# Reading a nanobody interface on YjbR, one replacement at a time

A tyrosine on a strand of the target is the landmark of this site, with side chains from both CDR1 and CDR2 of the starting nanobody gathered around it. The target is the YjbR protein from Intrasporangiaceae, possibly just one domain of it. The site also takes in a neighboring helical stretch and nearby loops.

Target sequence: MAALDDLLPLGTGLERSYPVYVRGRLKFRVKQIVYVAFSLDEAVMGFAFPKEERTALVASEPHKFHMPSSSDLRFNWVHADLAALEPTEARELVVDAWRMVVPKKVSRAYDLAHPNGPG

Starting nanobody: QVQLQESGGGLVQPGGSLRLSCAASGSTSSINIFGWYRQAPGKQRELVAAILITGRKIYADSVKGRFTISRDNAKNTVYLQMNSLKPEDTAVYYCTATTETSRGAYWGQGTQVTVSS

Backbone model:
């Protein structure tokens, strides 16, 4: 089961990424772009994910993934229940979300340094 | 805006200790996360430790058990207590801070730590 503590080192350490609280909710950002956000109770992770693939993801694993609120449907965004994820799986989702918000040279440098992923 | 000033770096023998300080000034009431990063010559900058407004602390695996981050909210200051120092800890250490409205992290100028016999 994944928890915030499994992900916080990534959100703090990934290139150009920083964690921040906004109205009590922890978020990971690059510049002003939020690519991961946690619910107040830290049980739900919202993360950047292509909206064209989102419905298929939720349908394939509805115990893990959920559609975002109606106000967020226009964004590349999906929700996960952290307790339904393995820590390695959750870390890969965070890195994939981060890849969407950094230049390719930055994400490729990460991939070269981590050929087996975030762990 | 937030300005950060590191202090406490220097030359120390292996096994020794140093305490880094970082004082924040400016719009400091909005700081919710402090961090310490380091960069050795020819290497990428890496996270060392961070402390969240909740008091939750993060450490890089390479420093766990040896380094301790803390903050003094009355002084708007973050500290890094570095014990059992190794030559591999030699780097410029940078203080960082984030605020709710920042477009990124604020960075200090850095302080040199050298661990050498």
């Amino acid at each position: 089961m994944a928890a915030l503590d499994d992900l916080l080192p990534l959100g703090t350490g990934l290139e150009r990424s920083y964690p921040v609280y906004v109205r009590g909710r922890l978020k990971f950002r690059v510049k002003q772009i939020v690519y991961v956000a946690f619910s107040l109770d830290e049980a739900v992770m919202g993360f950047a994910f292509p909206k064209e693939e989102r419905t298929a993801l939720v349908a394939s694993e509805p115990h893990k993934f959920h559609m975002p609120s109606s106000s967020d449907l226009r964004f590349n965004w999906v929700h996960a229940d952290l307790a339904a994820l393995e820590p390695t799986e959750a870390r890969e989702l965070v890195v994939d979300a981060w890849r969407m918000v950094v230049p390719k040279k930055v994400s490729r440098a990460y991939d070269l340094a981590h050929p087996n992923g975030p762990g | 805006q937030v300005q950060l000033q590191e202090s406490g770096g220097g030359l120390v023998q292996p096994g020794g200790s140093l305490r880094l300080s970082c004082a924040a000034s400016g719009s400091t009431s909005s700081i919710n996360i402090f961090g310490w990063y380091r960069q050795a010559p020819g290497k990428q900058r890496e996270l060392v430790a961070a402390i969240l407004i909740t008091g939750r602390k993060i450490y890089a695996d390479s420093v766990k058990g040896r380094f301790t981050i803390s903050r003094d909210n009355a002084k708007n200051t973050v500290y890094l207590q570095m014990n059992s120092l190794k030559p591999e800890d030699t780097a410029v250490y940078y203080c960082t801070a984030t605020t709710e409205t920042s477009r990124g992290a604020y960075w200090g100028q850095g302080t040199q730590v050298t661990v050498s016999s």

Numbering runs sequentially along each chain and follows no antibody scheme. All the structures and binding outcomes here come from computation, and none has been measured. Each mutant carries one replacement in the nanobody and is compared with the parent, meaning the best design up to that point.

## 1. A50K

Replacing Ala50 in CDR2 with lysine gives a large predicted loss. The alanine only grazes target Thr12, and with lysine the model cannot settle on a reliable complex. There is probably too little room here for a long, charged side chain. The starting design remains the parent.

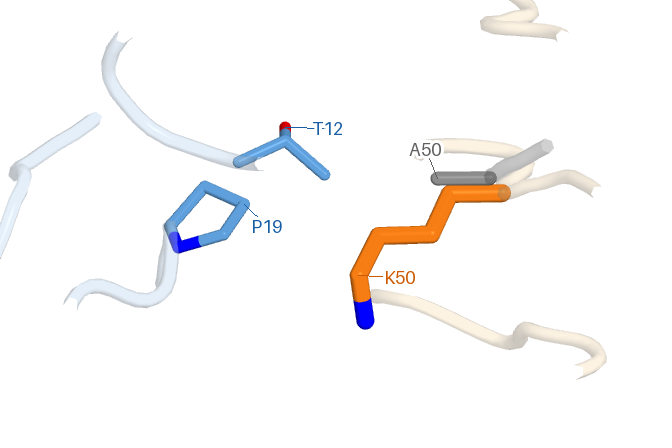
A50K is shown with target Thr12 and Pro19, with the old side chain in gray, the new one in orange and target residues in blue, as in all the close-ups. Dashes in these pictures mark polar contacts in a single prediction; some don't hold up in repeat predictions, and the text doesn't count them.

## 2. R56H

Predicted affinity falls when Arg56 in CDR2 becomes histidine. The arginine forms salt bridges with target Asp5 and Glu42 and lies against target Leu8, whereas histidine merely brushes Asp5 and Leu8. Being shorter and mostly uncharged at neutral pH, histidine is a poor substitute for bridging two carboxylates. Arg56 stays.

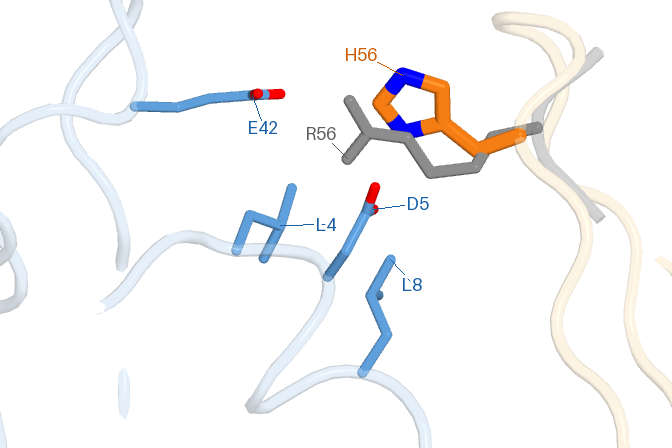
R56H is shown with target Leu4, Asp5, Leu8 and Glu42.

## 3. S102D

Aspartate in place of Ser102 in CDR3 is predicted to be deleterious. The backbone hydrogen bond from this position moves from target Arg29 to target Tyr18. Nanobody Glu100 takes over the bond to Arg29, and nanobody Arg103 meets target Lys31. The new acid forms no salt bridge with Arg29, and the loop appears to rearrange without benefit, so serine is retained.

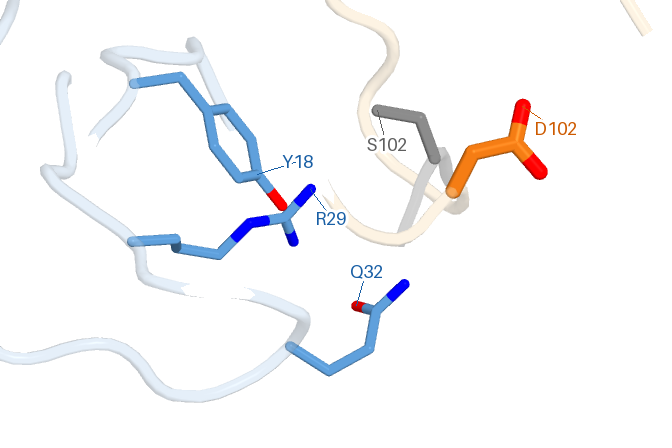
S102D is shown with target Tyr18, Arg29 and Gln32.

## 4. S102T

Threonine at the same position is also inferior by the score. It keeps the backbone bond to target Arg29 and adds both a backbone bond and a packing contact with target Tyr18. However, nanobody Gly104 loses its own bond to Tyr18, and nanobody Ile58 leaves target Thr12. A branched side chain may restrict this loop in a way that outweighs the local gains. The parent is unchanged.

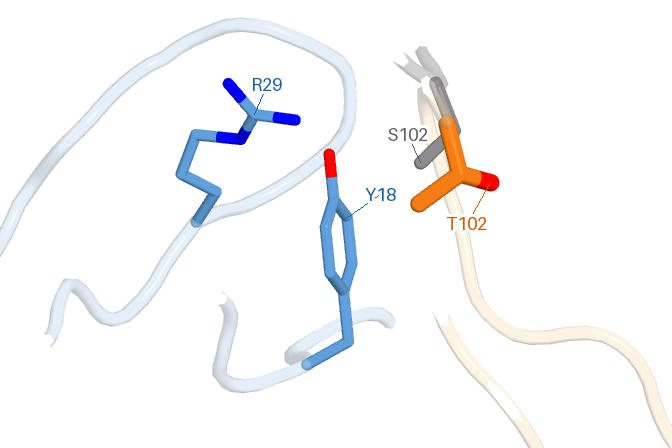
S102T is shown with target Tyr18 and Arg29.

## 5. I53P

Changing Ile53 in CDR2 to proline is predicted to be neutral. Both residues rest against target Tyr21. Elsewhere, nanobody Asn32, Glu100 and Thr101 gain contacts with target Val20, Arg29 and Gln32 respectively, while nanobody Ile58 and Gly104 lose theirs with Thr12 and Tyr18. The position seems to accept either nonpolar shape, and with no advantage to proline, isoleucine stays.

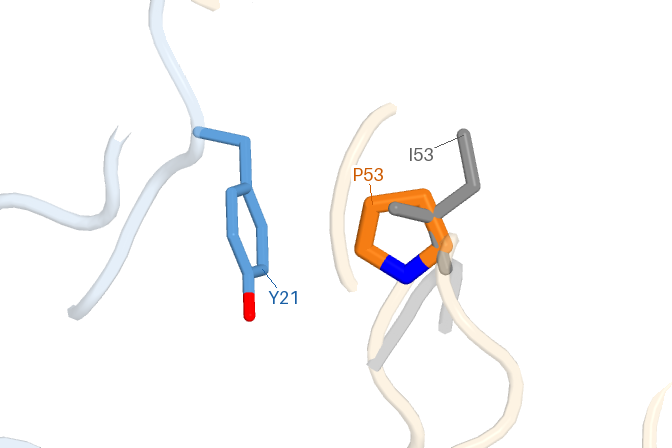
I53P is shown with target Tyr21.

## 6. L52W

Tryptophan at CDR2 position 52 is expected to reduce affinity. Leu52 touches target Leu8 and Tyr21, and the larger ring keeps both while also reaching Pro19. Its neighbors in the nanobody pay for this: Ile33 loses target Val20, Ile53 loses Tyr21, and Thr98 loses its hydrogen bond to the Pro19 backbone. The indole likely props the surfaces apart, and the replacement is dropped.

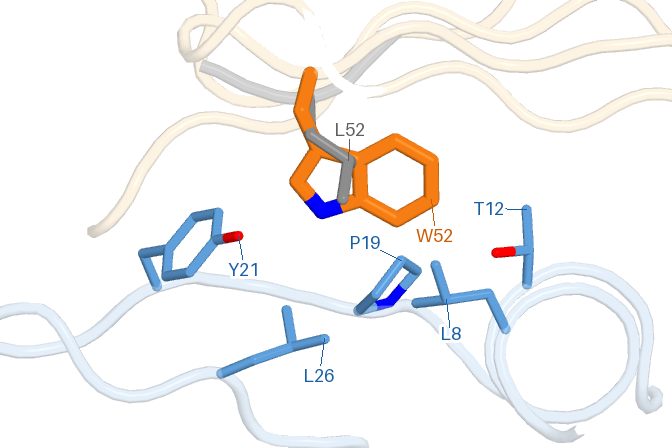
L52W is shown with target Leu8, Thr12, Pro19, Tyr21 and Leu26.

## 7. R56L

With leucine replacing Arg56, predicted affinity falls sharply. No dependable binding arrangement emerges. Leucine could in principle suit target Leu8, but it offers nothing to Asp5 or Glu42. Together with the histidine mutant, this suggests that the charge and reach of arginine matter more than nonpolar contact here. The parent keeps Arg56.

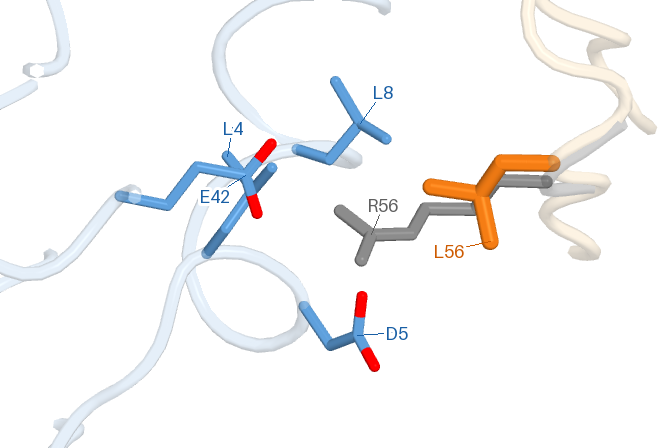
R56L is shown with target Leu4, Asp5, Leu8 and Glu42.

## 8. T54M

Swapping Thr54 in CDR2 for methionine brings a predicted loss. Threonine sits against target Tyr21, while methionine finds no consistent partner. A new contact between framework Tyr37 and target Thr12 does not make up the difference. The longer, more flexible side chain may simply fail to settle beside the ring, and it is not carried forward.

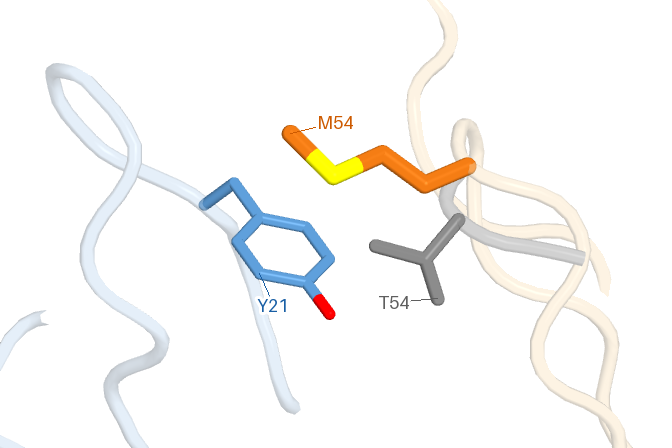
T54M is shown with target Tyr21.

## 9. A105P

Proline in place of Ala105 in CDR3 yields a predicted gain. Alanine hardly reaches target Tyr18, but proline sits firmly against it. Nanobody Glu100 also gains a backbone bond to target Arg29, although nanobody Ile33 and Ile58 lose contact with Val20 and Thr12. Proline rings pair well with aromatic side chains, and the stiffer backbone may help hold the loop in place. This mutant becomes the parent.

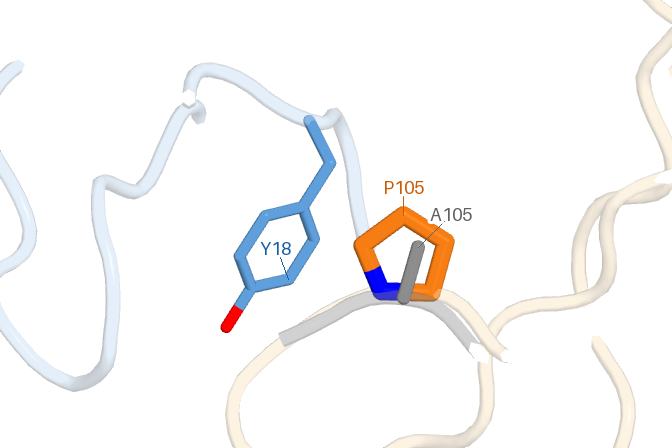
A105P is shown with target Tyr18.

## 10. S102G

Glycine at CDR3 position 102 is expected to enhance affinity greatly. In the current parent, Ser102 makes backbone bonds to target Tyr18 and Arg29, and glycine keeps the one to Arg29. Nanobody Ile33 and Thr98 now both meet target Val20, and framework Leu47 reaches target Gly13. Meanwhile, target Tyr21 loses its contacts with nanobody Ile53 and Thr54 and its backbone bond with Asn32.

Since aspartate and threonine both scored below serine in the earlier parent, a reasonable inference is that this position benefits from minimal bulk and a freer backbone, letting the nanobody seat differently. The new parent carries A105P and S102G.

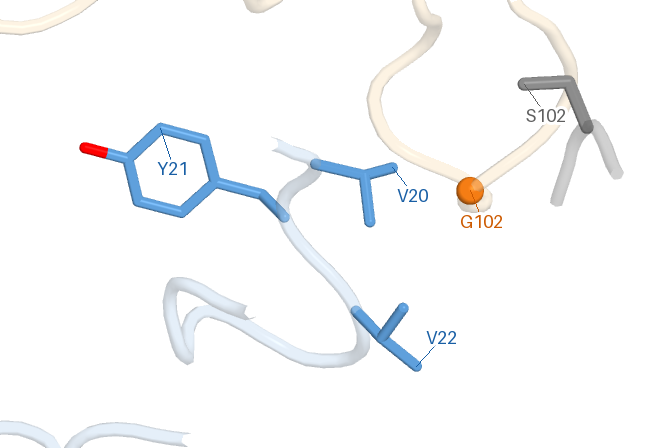
S102G is shown with target Val20, Tyr21 and Val22, with the old binder laid onto the new pose.

## 11. I33L

Changing Ile33 in CDR1 to leucine causes a large predicted loss. Isoleucine spans target Pro19, Val20 and Tyr21, but leucine retains only Pro19, and the nanobody shifts on the target. Nanobody Leu52 trades target Leu8 for Pro19, Thr98 loses Val20, and Asn32 rearranges its contacts along the strand. The two side chains are isomers, so the position of the branch probably decides the fit. Ile33 stays.

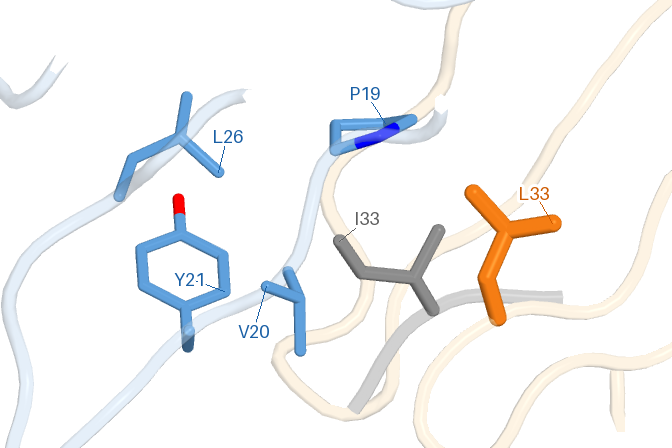
I33L is shown with target Pro19, Val20, Tyr21 and Leu26.

## 12. T99W

The mutant with tryptophan for Thr99 in CDR3 is far inferior by the score. Threonine only skims target Val20 and Tyr21, and tryptophan does no more with Val20 and Arg29. Nanobody Asn32 and Thr54 gain contacts on the strand, but Ile33 loses both Val20 and Tyr21. The bulky ring seems to disturb that packing while contributing little itself, so the parent stands.

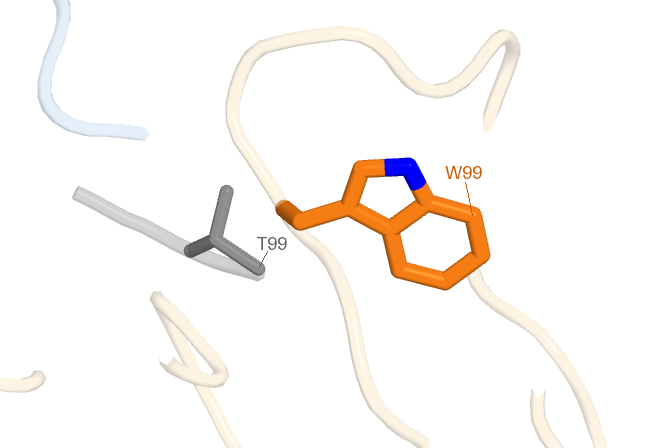
T99W is shown with no target residue close enough to be drawn.

## 13. T98I

Isoleucine at CDR3 position 98 is predicted to be strongly deleterious. Thr98 lies against target Tyr18 and Val20, whereas isoleucine keeps only Tyr18. Nanobody Ile33 again loses Val20 and Tyr21, while Asn32 and Thr54 regain contacts with Tyr21. Isoleucine is larger and lacks a hydroxyl to offer the strand backbone, and either difference could be responsible. Threonine is retained.

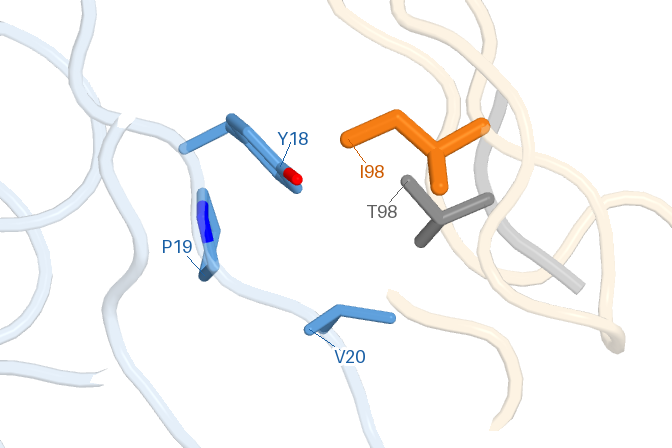
T98I is shown with target Tyr18, Pro19 and Val20.

## 14. L52W

Tryptophan for Leu52, this time in the parent carrying A105P and S102G, makes predicted affinity fall steeply. Leucine still contacts target Leu8 and Tyr21 in this parent, but the mutant produces no trustworthy complex. The result in both backgrounds is consistent with a space between helix and strand that fits leucine and is too tight for an indole. Leu52 stays.

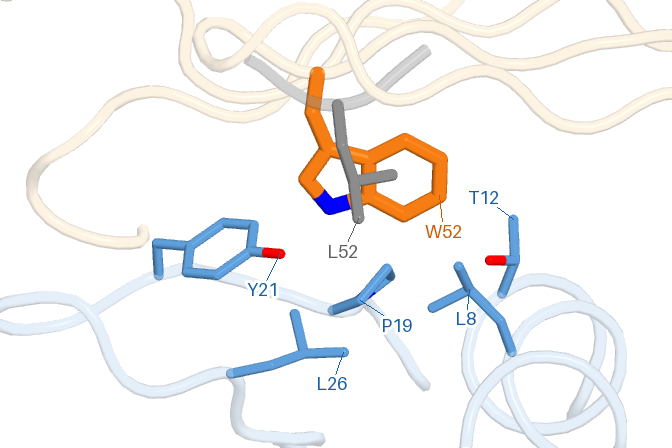
L52W is shown with target Leu8, Thr12, Pro19, Tyr21 and Leu26.

## 15. I33T

Threonine in place of Ile33 is expected to reduce affinity substantially. It makes a hydrogen bond to the backbone of target Pro19 but gives up the packing across Pro19, Val20 and Tyr21. Nanobody Thr98 also loses Val20, and new strand contacts from Asn32 and Leu52 do not compensate. Threonine branches where isoleucine does, while leucine matches its size, so this position appears to need both the shape and the nonpolar bulk. The parent is unchanged.

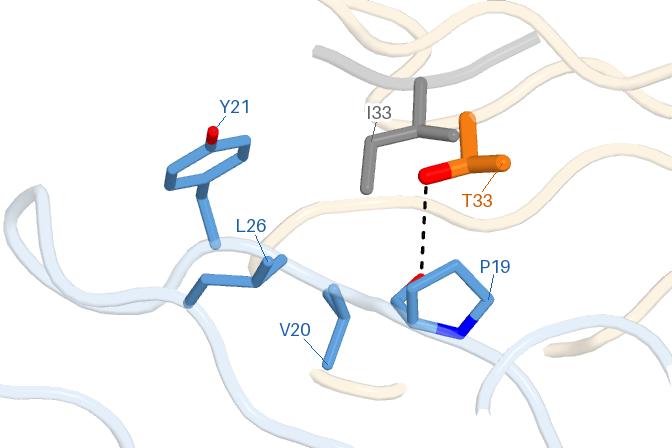
I33T is shown with target Pro19, Val20, Tyr21 and Leu26.

## 16. I58Y

A large predicted loss follows the replacement of Ile58 in CDR2 with tyrosine. The isoleucine rests against Leu8 and Pro9 on the target's helical stretch, and with tyrosine the model finds no convincing way to dock the nanobody. A long, rigid ring may crowd a surface that suits a compact aliphatic group. Ile58 is kept.

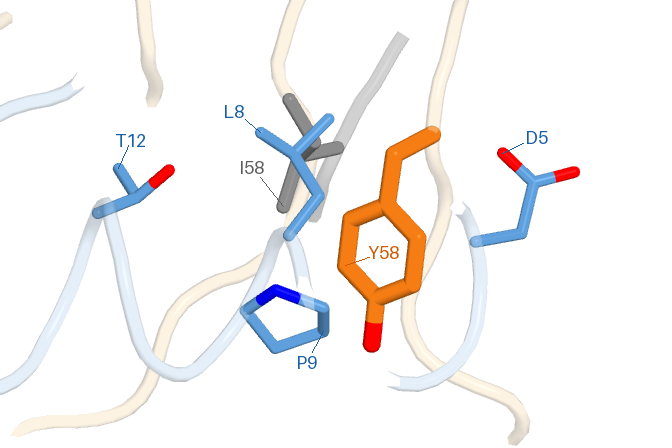
I58Y is shown with target Asp5, Leu8, Pro9 and Thr12.

## 17. N32G

Predicted affinity rises when Asn32 in CDR1 becomes glycine. Asparagine leans on target Tyr21, which glycine scarcely touches, and the one new contact is a backbone bond from nanobody Gly104 to target Gln32. These contacts do not fully explain the gain, though a freer backbone beside Ile33 might help. The replacement is carried forward.

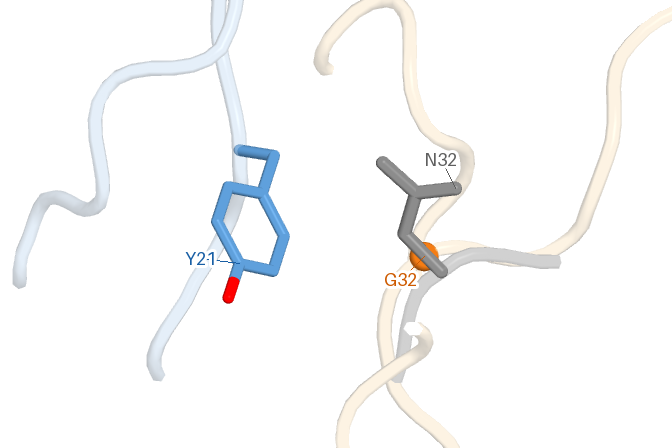
N32G is shown with target Tyr21.

## What this target wants from a binder

The best design overall combines N32G, S102G and A105P. It is far superior to the starting nanobody by the score, and its interface is modelled with confidence.

Final nanobody: QVQLQESGGGLVQPGGSLRLSCAASGSTSSIGIFGWYRQAPGKQRELVAAILITGRKIYADSVKGRFTISRDNAKNTVYLQMNSLKPEDTAVYYCTATTETGRGPYWGQGTQVTVSS

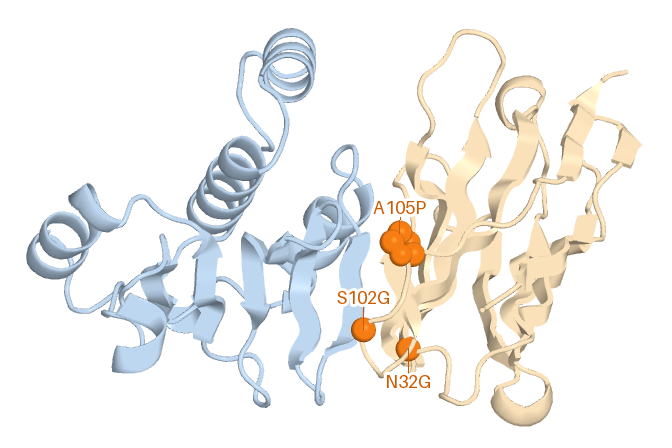
The whole final complex is shown with the target in pale blue, the binder in pale orange and the side chains that differ from the start as orange spheres.

Along the target strand from Tyr18 to Tyr21, the predictions favor closely fitted side chains. Nanobody Ile33 covers Pro19, Val20 and Tyr21, and neither leucine nor threonine stands in for it. Nanobody Thr98 contacts Tyr18 and Val20 and hydrogen-bonds to the Pro19 backbone, while Pro105 lies against Tyr18.

On the helical side, they favor arginine at nanobody position 56, pairing with target Asp5 and Glu42 and lying along Leu4 and Leu8. Medium-sized aliphatic residues suit the neighboring positions, with Leu52 touching target Leu8 and Tyr21 and Ile58 touching Leu8 and Pro9. Framework Tyr37 bonds to the target Thr12 backbone and framework Leu47 covers Thr12 and Gly13, although no mutant tests either.

Glycine is favored at nanobody positions 32 and 102. In the final model, CDR3 uses its backbone to make hydrogen bonds, from Gly102 to target Tyr21 and Arg29 and from Gly104 to target Gln32.

The predictions argue against lysine at position 50, methionine at 54, large aromatics at 52, 58 and 99, isoleucine at 98, aspartate or threonine at 102, and giving up the charge at 56. Above all, they disfavor added bulk that disturbs the packing of Ile33 against the strand, even when it brings new contacts elsewhere.